# Side-chain substitutions in a nanobody against a bacterial Dabb family protein

An arginine on a helix of the target, a bacterial Dabb family protein, lies in the middle of the site, between an aspartate and a stretch of mixed polar and hydrophobic surface. The binder is a nanobody (VHH), numbered sequentially along its chain rather than by an antibody scheme. All structures and binding effects described here come from computation, and none has been measured.

Target sequence: MIRHIVMWKLKDFPKAEIKALNADRLKVELYALKKEIVQIKALNVGFNINTENEYDVMLEVIFDNFDDLMIYQKHPAHLRVVEFLKTIRDLKAAIDFEI

Starting nanobody: EVQLLESGGGLVQAGDSLRLSCAASGRTISTNAMGWFRQAPGKEREFVAAISASGRSTYYADSVKGRFTISRDNAKNTVYLQMNSLKPEDTAIYYCAAQGYDLEYGSSFEEVMEYWGQGTQVTVSS

Co-folded model of the target and the binder:
Amino acid sequence: MIRHIVMWKLKDFPKAEIKALNADRLKVELYALKKEIVQIKALNVGFNINTENEYDVMLEVIFDNFDDLMIYQKHPAHLRVVEFLKTIRDLKAAIDFEI
Amino acid sequence: EVQLLESGGGLVQAGDSLRLSCAASGRTISTNAMGWFRQAPGKEREFVAAISASGRSTYYADSVKGRFTISRDNAKNTVYLQMNSLKPEDTAIYYCAAQGYDLEYGSSFEEVMEYWGQGTQVTVSS
């Protein structure tokens, strides 16, 4: 099985409520992927609670194999979330590994 | 894309209640933050209320806090504005708006809204 972990730092705005709206929307869109992409075996989203940490949002996705991860990455539903992420993120980090 | 249609406006007396609806078509709005804005004659459009995509967070202009309630029903692809204790100062065209998909910037609730309805008139007489 493959564990796919991504973290994002979201853009800060003068009105902090905008960042909160963007984080909330991102979580809703990420959880919706589980219903649209059959290759997803598990999906979890976490928000950072430690103000000393730089990253704001974490995504964990589990796949059966690397081919399923590749199908996920090219899936139209995932690509729509990527387009939203490009407008609201400053940083991205990712790691994929076998479990 | 998303098309938004407001309804429920009309003429009411001060102290009355009114419920506005915003029906979305073309795409579901279950993943979009939504808002209500209003424009009185001779004034700039102003923020009224916003609701997060999940519905767990709501935000209001100071002038309507305690009187107006924004809500959403994602199964019906619809957002609502319950307006209680209406005042003549609430007279305006009310617009529904949805957060966009290709946001490059935004420092206000209005600036993050990409899709807008054509508005519904609310008139409050003394």
């Amino acid at each position: 099985m493959i564990r796919h972990i991504v973290m994002w730092k979201l853009k800060d705005f003068p009105k902090a409520e905008i960042k909160a709206l963007n984080a909330d929307r991102l979580k809703v869109e990420l959880y919706a992927l589980k219903k649209e992409i059959v290759q997803i075996k598990a999906l979890n989203v976490g928000f950072n609670i430690n103000t000393e940490n730089e990253y704001d949002v974490m995504l964990e996705v589990i796949f059966d194999n690397f081919d399923d991860l590749m199908i996920y990455q090219k899936h139209p539903a995932h690509l729509r979330v990527v387009e939203f992420l490009k407008t609201i993120r400053d940083l991205k980090a990712a790691i994929d590994f076998e479990i | 894309e998303v098309q938004l249609l407001e309804s429920g406006g009309g003429l009411v007396q001060a102290g009355d209640s009114l419920r506005l609806s915003c029906a979305a078509s073309g795409r579901t709005i279950s993943t979009n933050a939504m808002g209500w804005f209003r424009q009185a004659p001779g004034k700039e459009r102003e923020f009224v209320a916003a609701i997060s995509a999940s519905g767990r967070s709501t935000y209001y202009a100071d002038s309507v806090k305690g009187r107006f309630t924004i809500s959403r029903d994602n199964a019906k692809n619809t957002v609502y504005l319950q307006m209680n204790s209406l005042k003549p100062e609430d007279t305006a065209i009310y617009y529904c708006a949805a957060q966009g998909y290709d946001l490059e910037y935004g420092s206000s609730f209005e600036e993050v809204m990409e899709y807008w309805g054509q508005g519904t008139q609310v008139t409050v007489s003394s």

In the starting model, the binder's CDR2 loop meets target Asp24, while CDR1 and CDR3 flank the central arginine, Arg25. Each variant is built on and compared with the reference, the best design up to that point. Substitutions are always in the binder.

## 1. Thr31→Ser

Thr31, in CDR1, rests against target Val28 and Glu29. With serine here, predicted affinity is essentially unchanged, and the starting design remains the reference. Ser31 keeps the Glu29 contact and trades Val28 for a backbone hydrogen bond to target Arg25, while binder Tyr105 reaches target Phe13. The gains may simply offset the loss of threonine's methyl group.

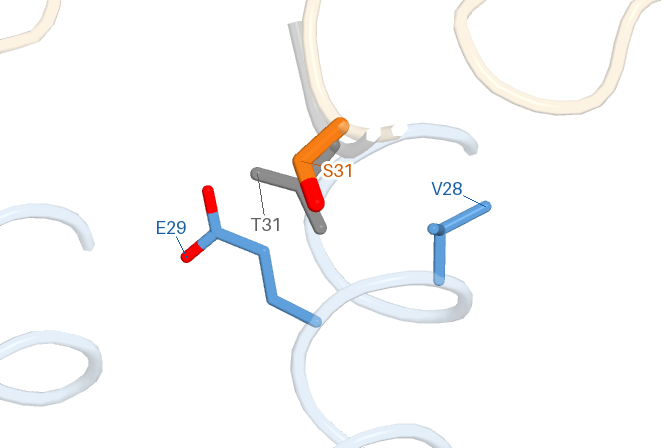
Thr31→Ser beside target Val28 and Glu29, with the old side chain in gray, the new one in orange and target residues in blue. Here and below, any dashes link polar atoms that lie close in one sampled model; the text counts only contacts that most of the models share.

## 2. Ser54→Asp + Glu104→Asp + Ser108→Ala

Ser54, in CDR2, hydrogen-bonds to target Asp24 through both backbone and side chain. In CDR3, Glu104 grazes target Lys11 and Ser108 grazes target Ile18. This variant is predicted to bind far more weakly and is dropped. No reliable binding mode emerges. Placing a carboxylate against Asp24 is a plausible cause, although the three substitutions cannot be separated.

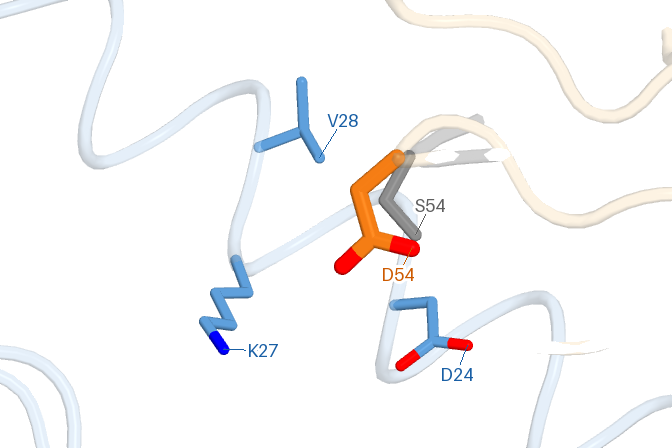
Ser54→Asp with target Asp24, Lys27 and Val28.

## 3. Asn32→Val + Ser54→Gly + Gly100→Val

Asn32 of CDR1 lies at the fringe of target Arg25, Ser54 bonds to target Asp24, and Gly100 of CDR3 makes a backbone hydrogen bond to Arg25. The modelled interface deteriorates, so the reference stands. Val32 remains peripheral and both backbone bonds survive, but Gly54 has no hydroxyl for Asp24, and binder Gln99 loses its hydrogen bond to Arg25. Either polar loss could contribute.

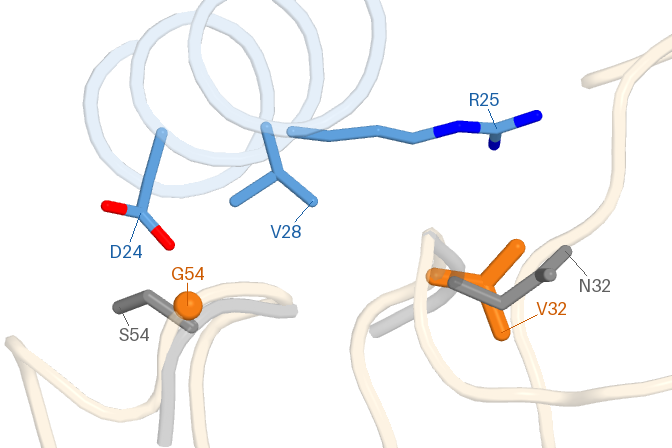
Ser54→Gly and Asn32→Val near target Asp24, Arg25 and Val28.

## 4. Gly100→Gln

Gly100 contacts target Arg25 through its backbone hydrogen bond. Glutamine is predicted to weaken binding and is not kept. The bond disappears, leaving Gln100 only in marginal contact with the arginine. Since the valine variant also fares poorly, even with that bond intact, this part of the loop may accommodate side chains badly.

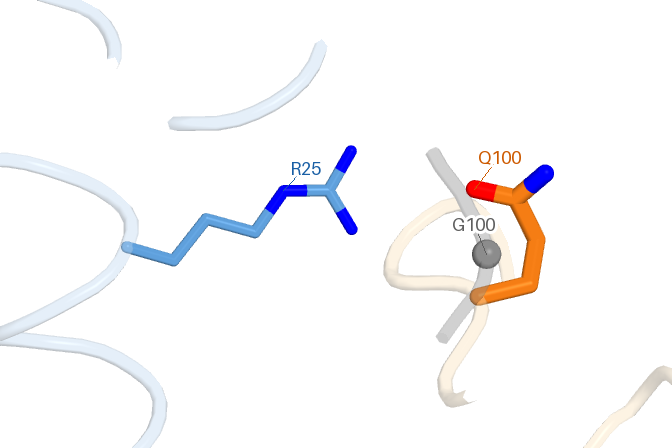
Gly100→Gln next to target Arg25.

## 5. Tyr105→Ile

Tyr105, in CDR3, has no persistent contact with the target. Isoleucine leaves predicted binding about where it was, and tyrosine is retained. Ile105 does settle against target Lys11, Phe13 and Thr87, showing that added contacts need not raise predicted affinity.

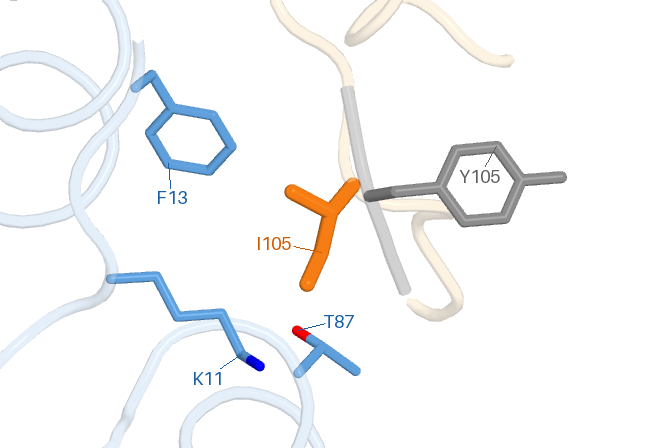
Tyr105→Ile with target Lys11, Phe13 and Thr87.

## 6. Phe109→Pro

The ring of Phe109, in CDR3, lies across target Lys15, Glu17, Ile18 and Leu21. Predicted affinity falls sharply with proline, and the variant is discarded. The model no longer finds a dependable placement for the nanobody. Proline removes a large hydrophobic side chain, restricts the backbone and lacks an amide hydrogen, so it probably distorts the loop as well as uncovering this patch.

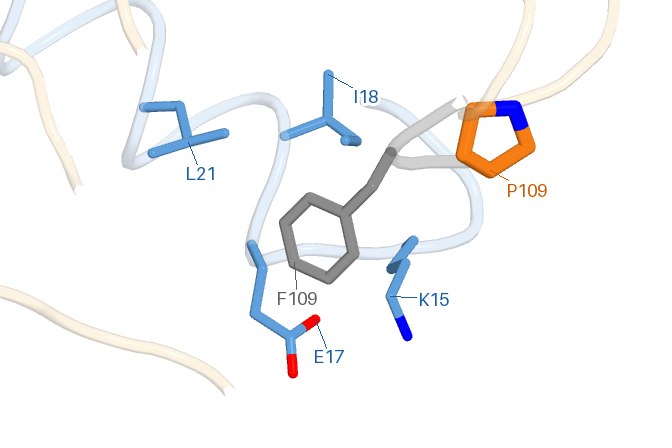
Phe109→Pro overlaid on the reference pose, with target Lys15, Glu17, Ile18 and Leu21.

## 7. Arg56→Glu + Tyr59→Phe + Gly100→Gln

On the CDR2 side, Arg56 sits near the similarly charged target Lys27, and Tyr59 lies against target Glu17 and Leu21. Gly100 bonds to target Arg25. The combination is predicted to bind more weakly and is set aside.

Glu56 forms a salt bridge with Lys27 but also approaches Asp24, exchanging one repulsion for another. Phe59 preserves the tyrosine's packing. Gln100 again loses the backbone bond, binder Gln99 lets go of Arg25, and binder Thr31 leaves target Val28. Gln100 is unfavorable alone and may account for the result.

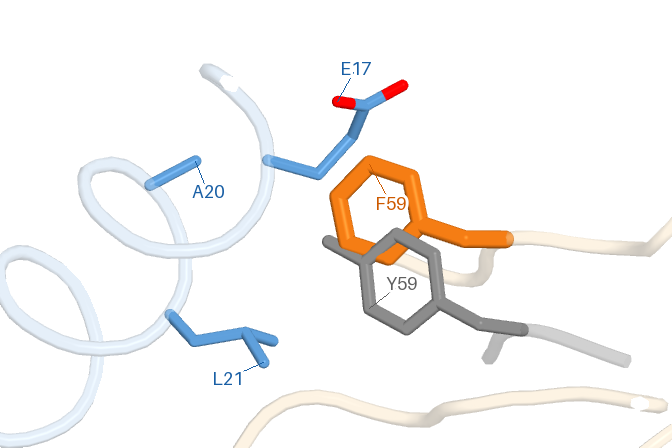
Tyr59→Phe beside target Glu17, Ala20 and Leu21.

## 8. Thr31→Ser + Leu103→Pro + Gly106→Ser

Thr31 contacts target Val28 and Glu29. In CDR3, Leu103 only brushes target Asn22 and Thr87, and Gly106 is similarly loose against target Phe13 and Ile18. Together the substitutions are predicted to strengthen binding, and this variant becomes the reference.

Ser31 again bonds to target Arg25 through its backbone. Ser106 rests on Phe13 and Pro103 grazes it, while binder Phe109 loses Ile18. Because Ser31 alone is neutral, the CDR3 pair is the likelier source of the gain, perhaps because adding a proline and removing a glycine stiffens the loop.

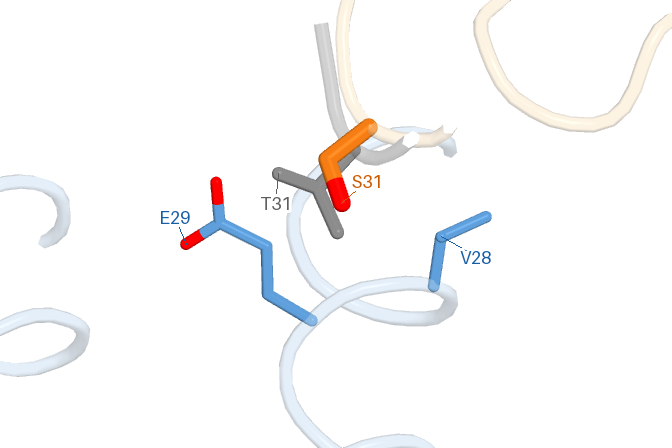
Thr31→Ser with target Val28 and Glu29.

## 9. Glu104→Lys

Glu104 makes only glancing contact with target Lys11 and Phe13. Reversing its charge raises predicted affinity, and Lys104 is carried forward.

The lysine itself merely skims Phe13. Elsewhere, binder Tyr101 gains packing and a hydrogen bond with target Glu29, binder Asp102 meets target Thr87, and binder Ser106 eases off Phe13. With no new salt bridge to explain it, the benefit appears indirect, possibly a repositioning of CDR3.

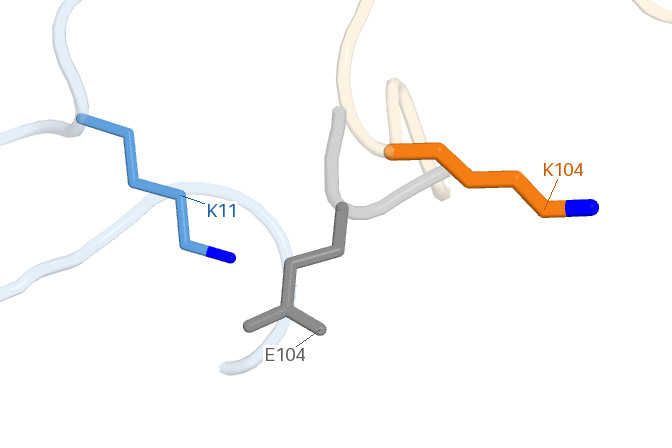
Glu104→Lys near target Lys11.

## 10. Ser107→Thr

Ser107 lies against Pro14 in a target loop. Threonine makes no appreciable difference to predicted binding, so the reference is unchanged. Thr107 holds the same contact, and its extra methyl group seems to be tolerated without finding a new partner.

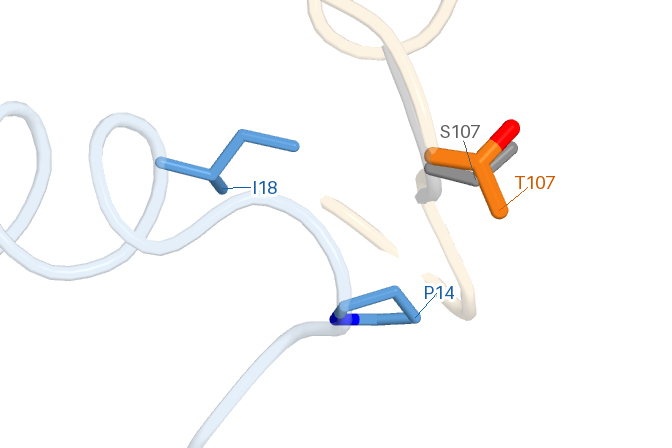
Ser107→Thr with target Pro14 and Ile18.

## 11. Tyr101→Phe

Tyr101, in CDR3, lies against target Arg25, Glu29 and Phe84. It hydrogen-bonds to Glu29, and its backbone bonds to target Thr87. Without the hydroxyl, the nanobody is predicted to bind more tightly, making this the new reference.

Phe101 leaves Arg25 and Glu29 and nestles against target Glu83, Phe84 and Thr87, keeping the backbone bond. The less polar ring probably fits this helical surface better, and an exposed hydrogen bond may be worth little when water can replace it.

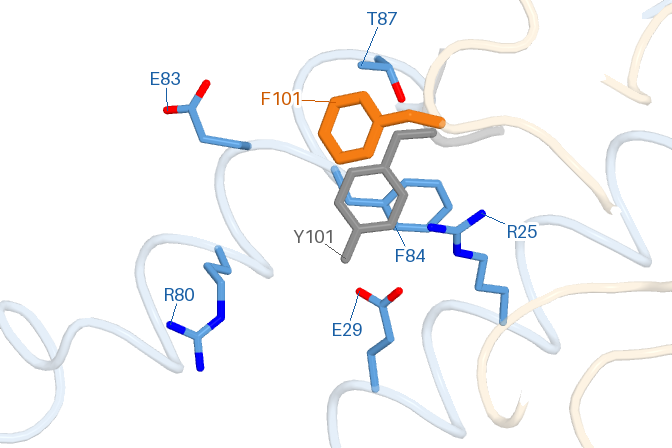
Tyr101→Phe among target Arg25, Glu29, Glu83, Phe84 and Thr87.

## 12. Phe101→Lys

Phe101 sits against target Glu83, Phe84 and Thr87. Predicted affinity falls with lysine, and phenylalanine stays. Lys101 keeps the Phe84 contact and the backbone bond to Thr87, and binder Gln99 regains a hydrogen bond to target Arg25. However, the lysine packs less extensively and brings a positive charge close to Arg25, both of which probably count against it.

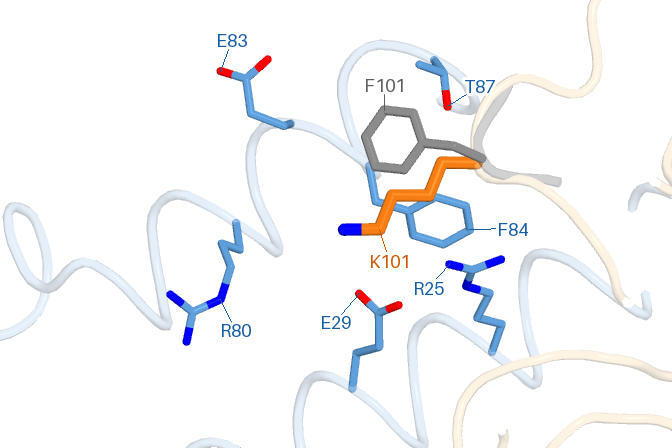
Phe101→Lys with target Arg25, Glu83, Phe84 and Thr87.

## 13. Tyr105→Glu + Ser107→Thr + Phe109→Leu

Tyr105 has no lasting target partner, Ser107 touches target Pro14, and Phe109 covers target Lys15, Glu17 and Leu21. The modelled interface improves, and all three substitutions enter the reference.

Glu105 stays clear of the target, Thr107 remains on Pro14, and Leu109 retains only Glu17, while binder Tyr59 picks up Leu21. These contacts do not readily explain the gain. Thr107 alone is neutral, which points tentatively to the other two substitutions. Position 109 evidently does not require an aromatic ring, suggesting that proline's problem lies largely in the backbone.

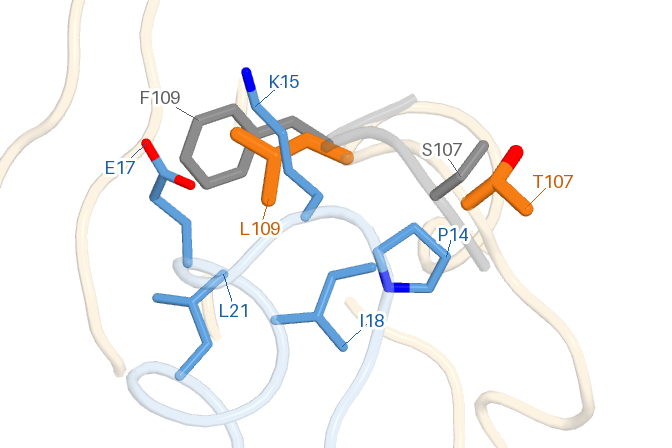
Phe109→Leu and Ser107→Thr with target Pro14, Lys15, Glu17, Ile18 and Leu21.

## 14. Ser54→Phe + Tyr59→Pro + Lys104→Arg

Ser54 hydrogen-bonds to target Asp24, Tyr59 lies on target Glu17 and Leu21, and Lys104 skims target Phe13. This set is predicted to weaken binding and is not adopted.

Phe54 spreads over target Asp24, Lys27 and Val28, and its CDR2 neighbors gain contacts, but the side-chain bond to Asp24 is gone. Pro59 loses Leu21, binder Ser31 loses its bond to target Arg25, and Arg104 stays peripheral. The lost hydroxyl or a proline in a β-strand could outweigh the new packing, although neither is tested alone.

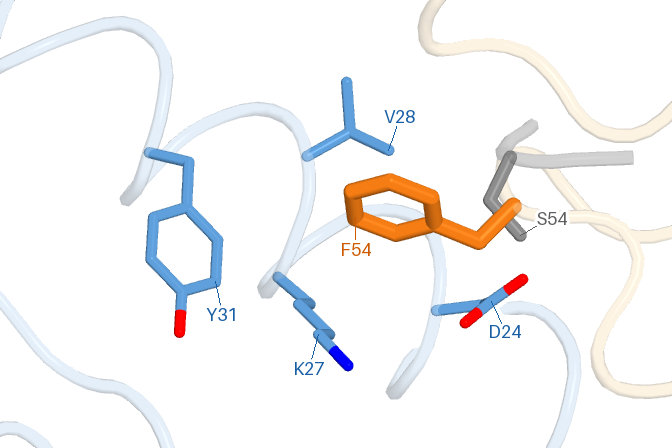
Ser54→Phe against target Asp24, Lys27 and Val28.

## 15. Pro103→Ile

In the current reference, Pro103 fits against target Phe13, Thr87 and Ile88. With isoleucine the design is predicted to bind much more weakly, so proline is kept. Ile103 reaches only Ile88, and binder Phe101 loses its backbone bond to Thr87, although binder Ala53 gains target Val28. The proline ring probably sets a loop shape that also positions its neighbors.

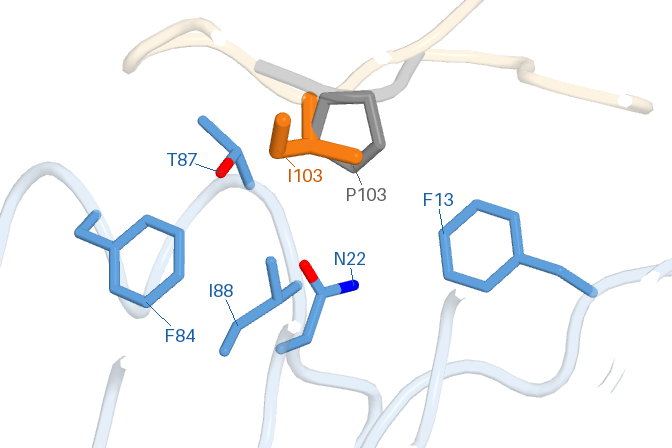
Pro103→Ile with target Phe13, Thr87 and Ile88.

## 16. Ser106→Gly

Ser106 makes only faint contact with target Phe13, Pro14 and Ile18. Restoring glycine causes a large fall in predicted affinity, and the reference holds. Gly106 has the same faint contacts, but binder Phe101 loses its packing on target Glu83 and Thr87 and its backbone bond to Thr87. Serine therefore seems to support the loop's conformation, which a flexible glycine may fail to maintain.

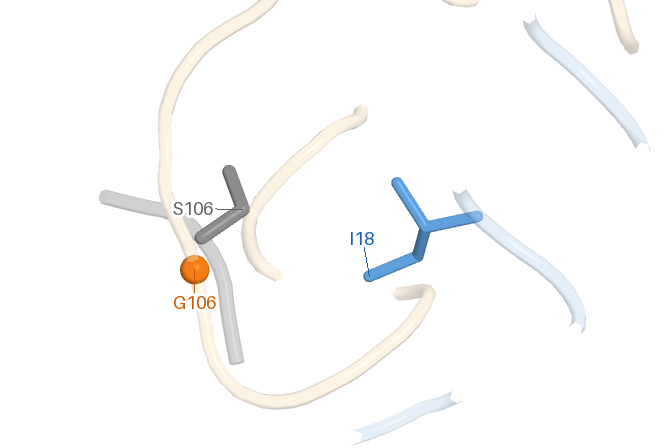
Ser106→Gly near target Ile18.

## 17. Pro103→Leu

This substitution returns the original leucine to the position where Pro103 meets target Phe13, Thr87 and Ile88. The modelled interface deteriorates markedly, and the variant is rejected. Leu103 only grazes Thr87, and binder Phe101 and Asp102 both stop packing on that residue. New contacts from binder Ala53 to target Val28 and from binder Ser106 to Phe13 do not compensate. As with isoleucine, hydrophobic bulk appears unable to replace proline's geometry.

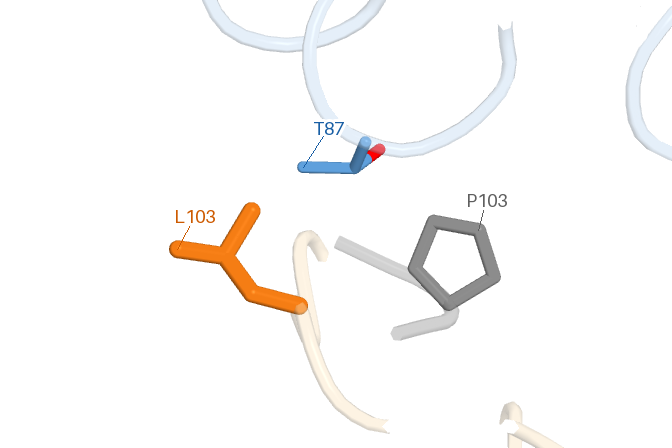
Pro103→Leu near target Thr87, with the reference binder overlaid on the variant's pose.

## 18. Ser108→Gln

Ser108 sits at the edge of target Lys15 and Ile18. Predicted binding holds level with glutamine, and serine is retained. Gln108 is just as loosely engaged, consistent with a largely solvent-exposed position.

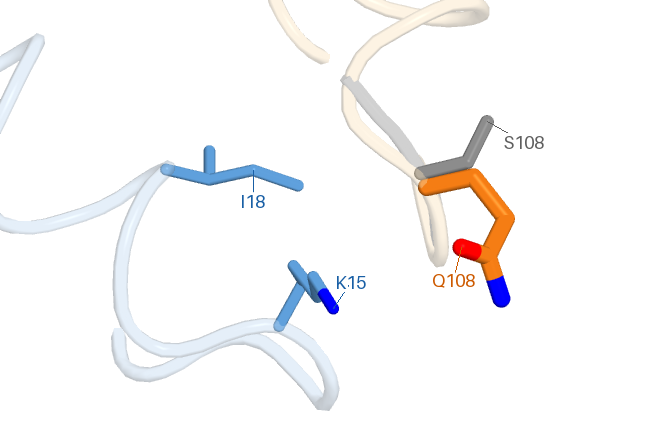
Ser108→Gln beside target Lys15 and Ile18.

## The resulting design

The best design is variant 13, which is predicted to bind far more tightly than the starting nanobody and has a confidently modelled interface. It carries Thr31→Ser + Tyr101→Phe + Leu103→Pro + Glu104→Lys + Tyr105→Glu + Gly106→Ser + Ser107→Thr + Phe109→Leu.

Final nanobody: EVQLLESGGGLVQAGDSLRLSCAASGRTISSNAMGWFRQAPGKEREFVAAISASGRSTYYADSVKGRFTISRDNAKNTVYLQMNSLKPEDTAIYYCAAQGFDPKESTSLEEVMEYWGQGTQVTVSS

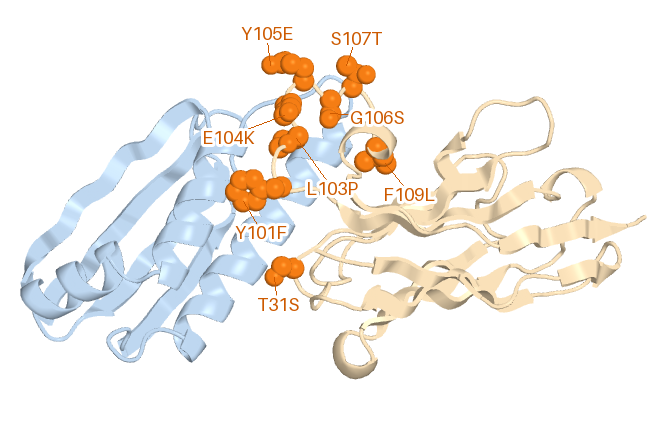
The final complex, with the target in pale blue, the binder in pale orange and side chains that differ from the start as orange spheres.

## What the predictions favor

At target Asp24 and Arg25, the predictions favor small residues and close hydrogen bonding. Binder Ala53 and Ser54 engage the aspartate, and the backbones of Ser31 and Gly100 engage the arginine, with Gln99 bonding to nearby target Asn22. Every variant that replaces Ser54 or Gly100 is predicted to bind more weakly, though only Gly100→Gln is tested alone.

The surface formed by target Phe13, Glu83, Phe84, Thr87 and Ile88 favors a nonpolar aromatic ring at binder position 101 and proline at 103, apparently supported by serine at 106. Lysine is preferred to glutamate at 104, despite little direct contact. Binder Ala33, Tyr59, Leu109 and Val112 cover the patch at target Glu17, Ile18 and Leu21, while positions 105, 107 and 108 tolerate the alternatives tried.

The predictions argue against positive charge at binder position 101, near Arg25, and less directly against negative charge facing Asp24. They most clearly disfavor changes likely to disturb the shape of CDR3: replacing Pro103, returning glycine to 106, or introducing proline at 109.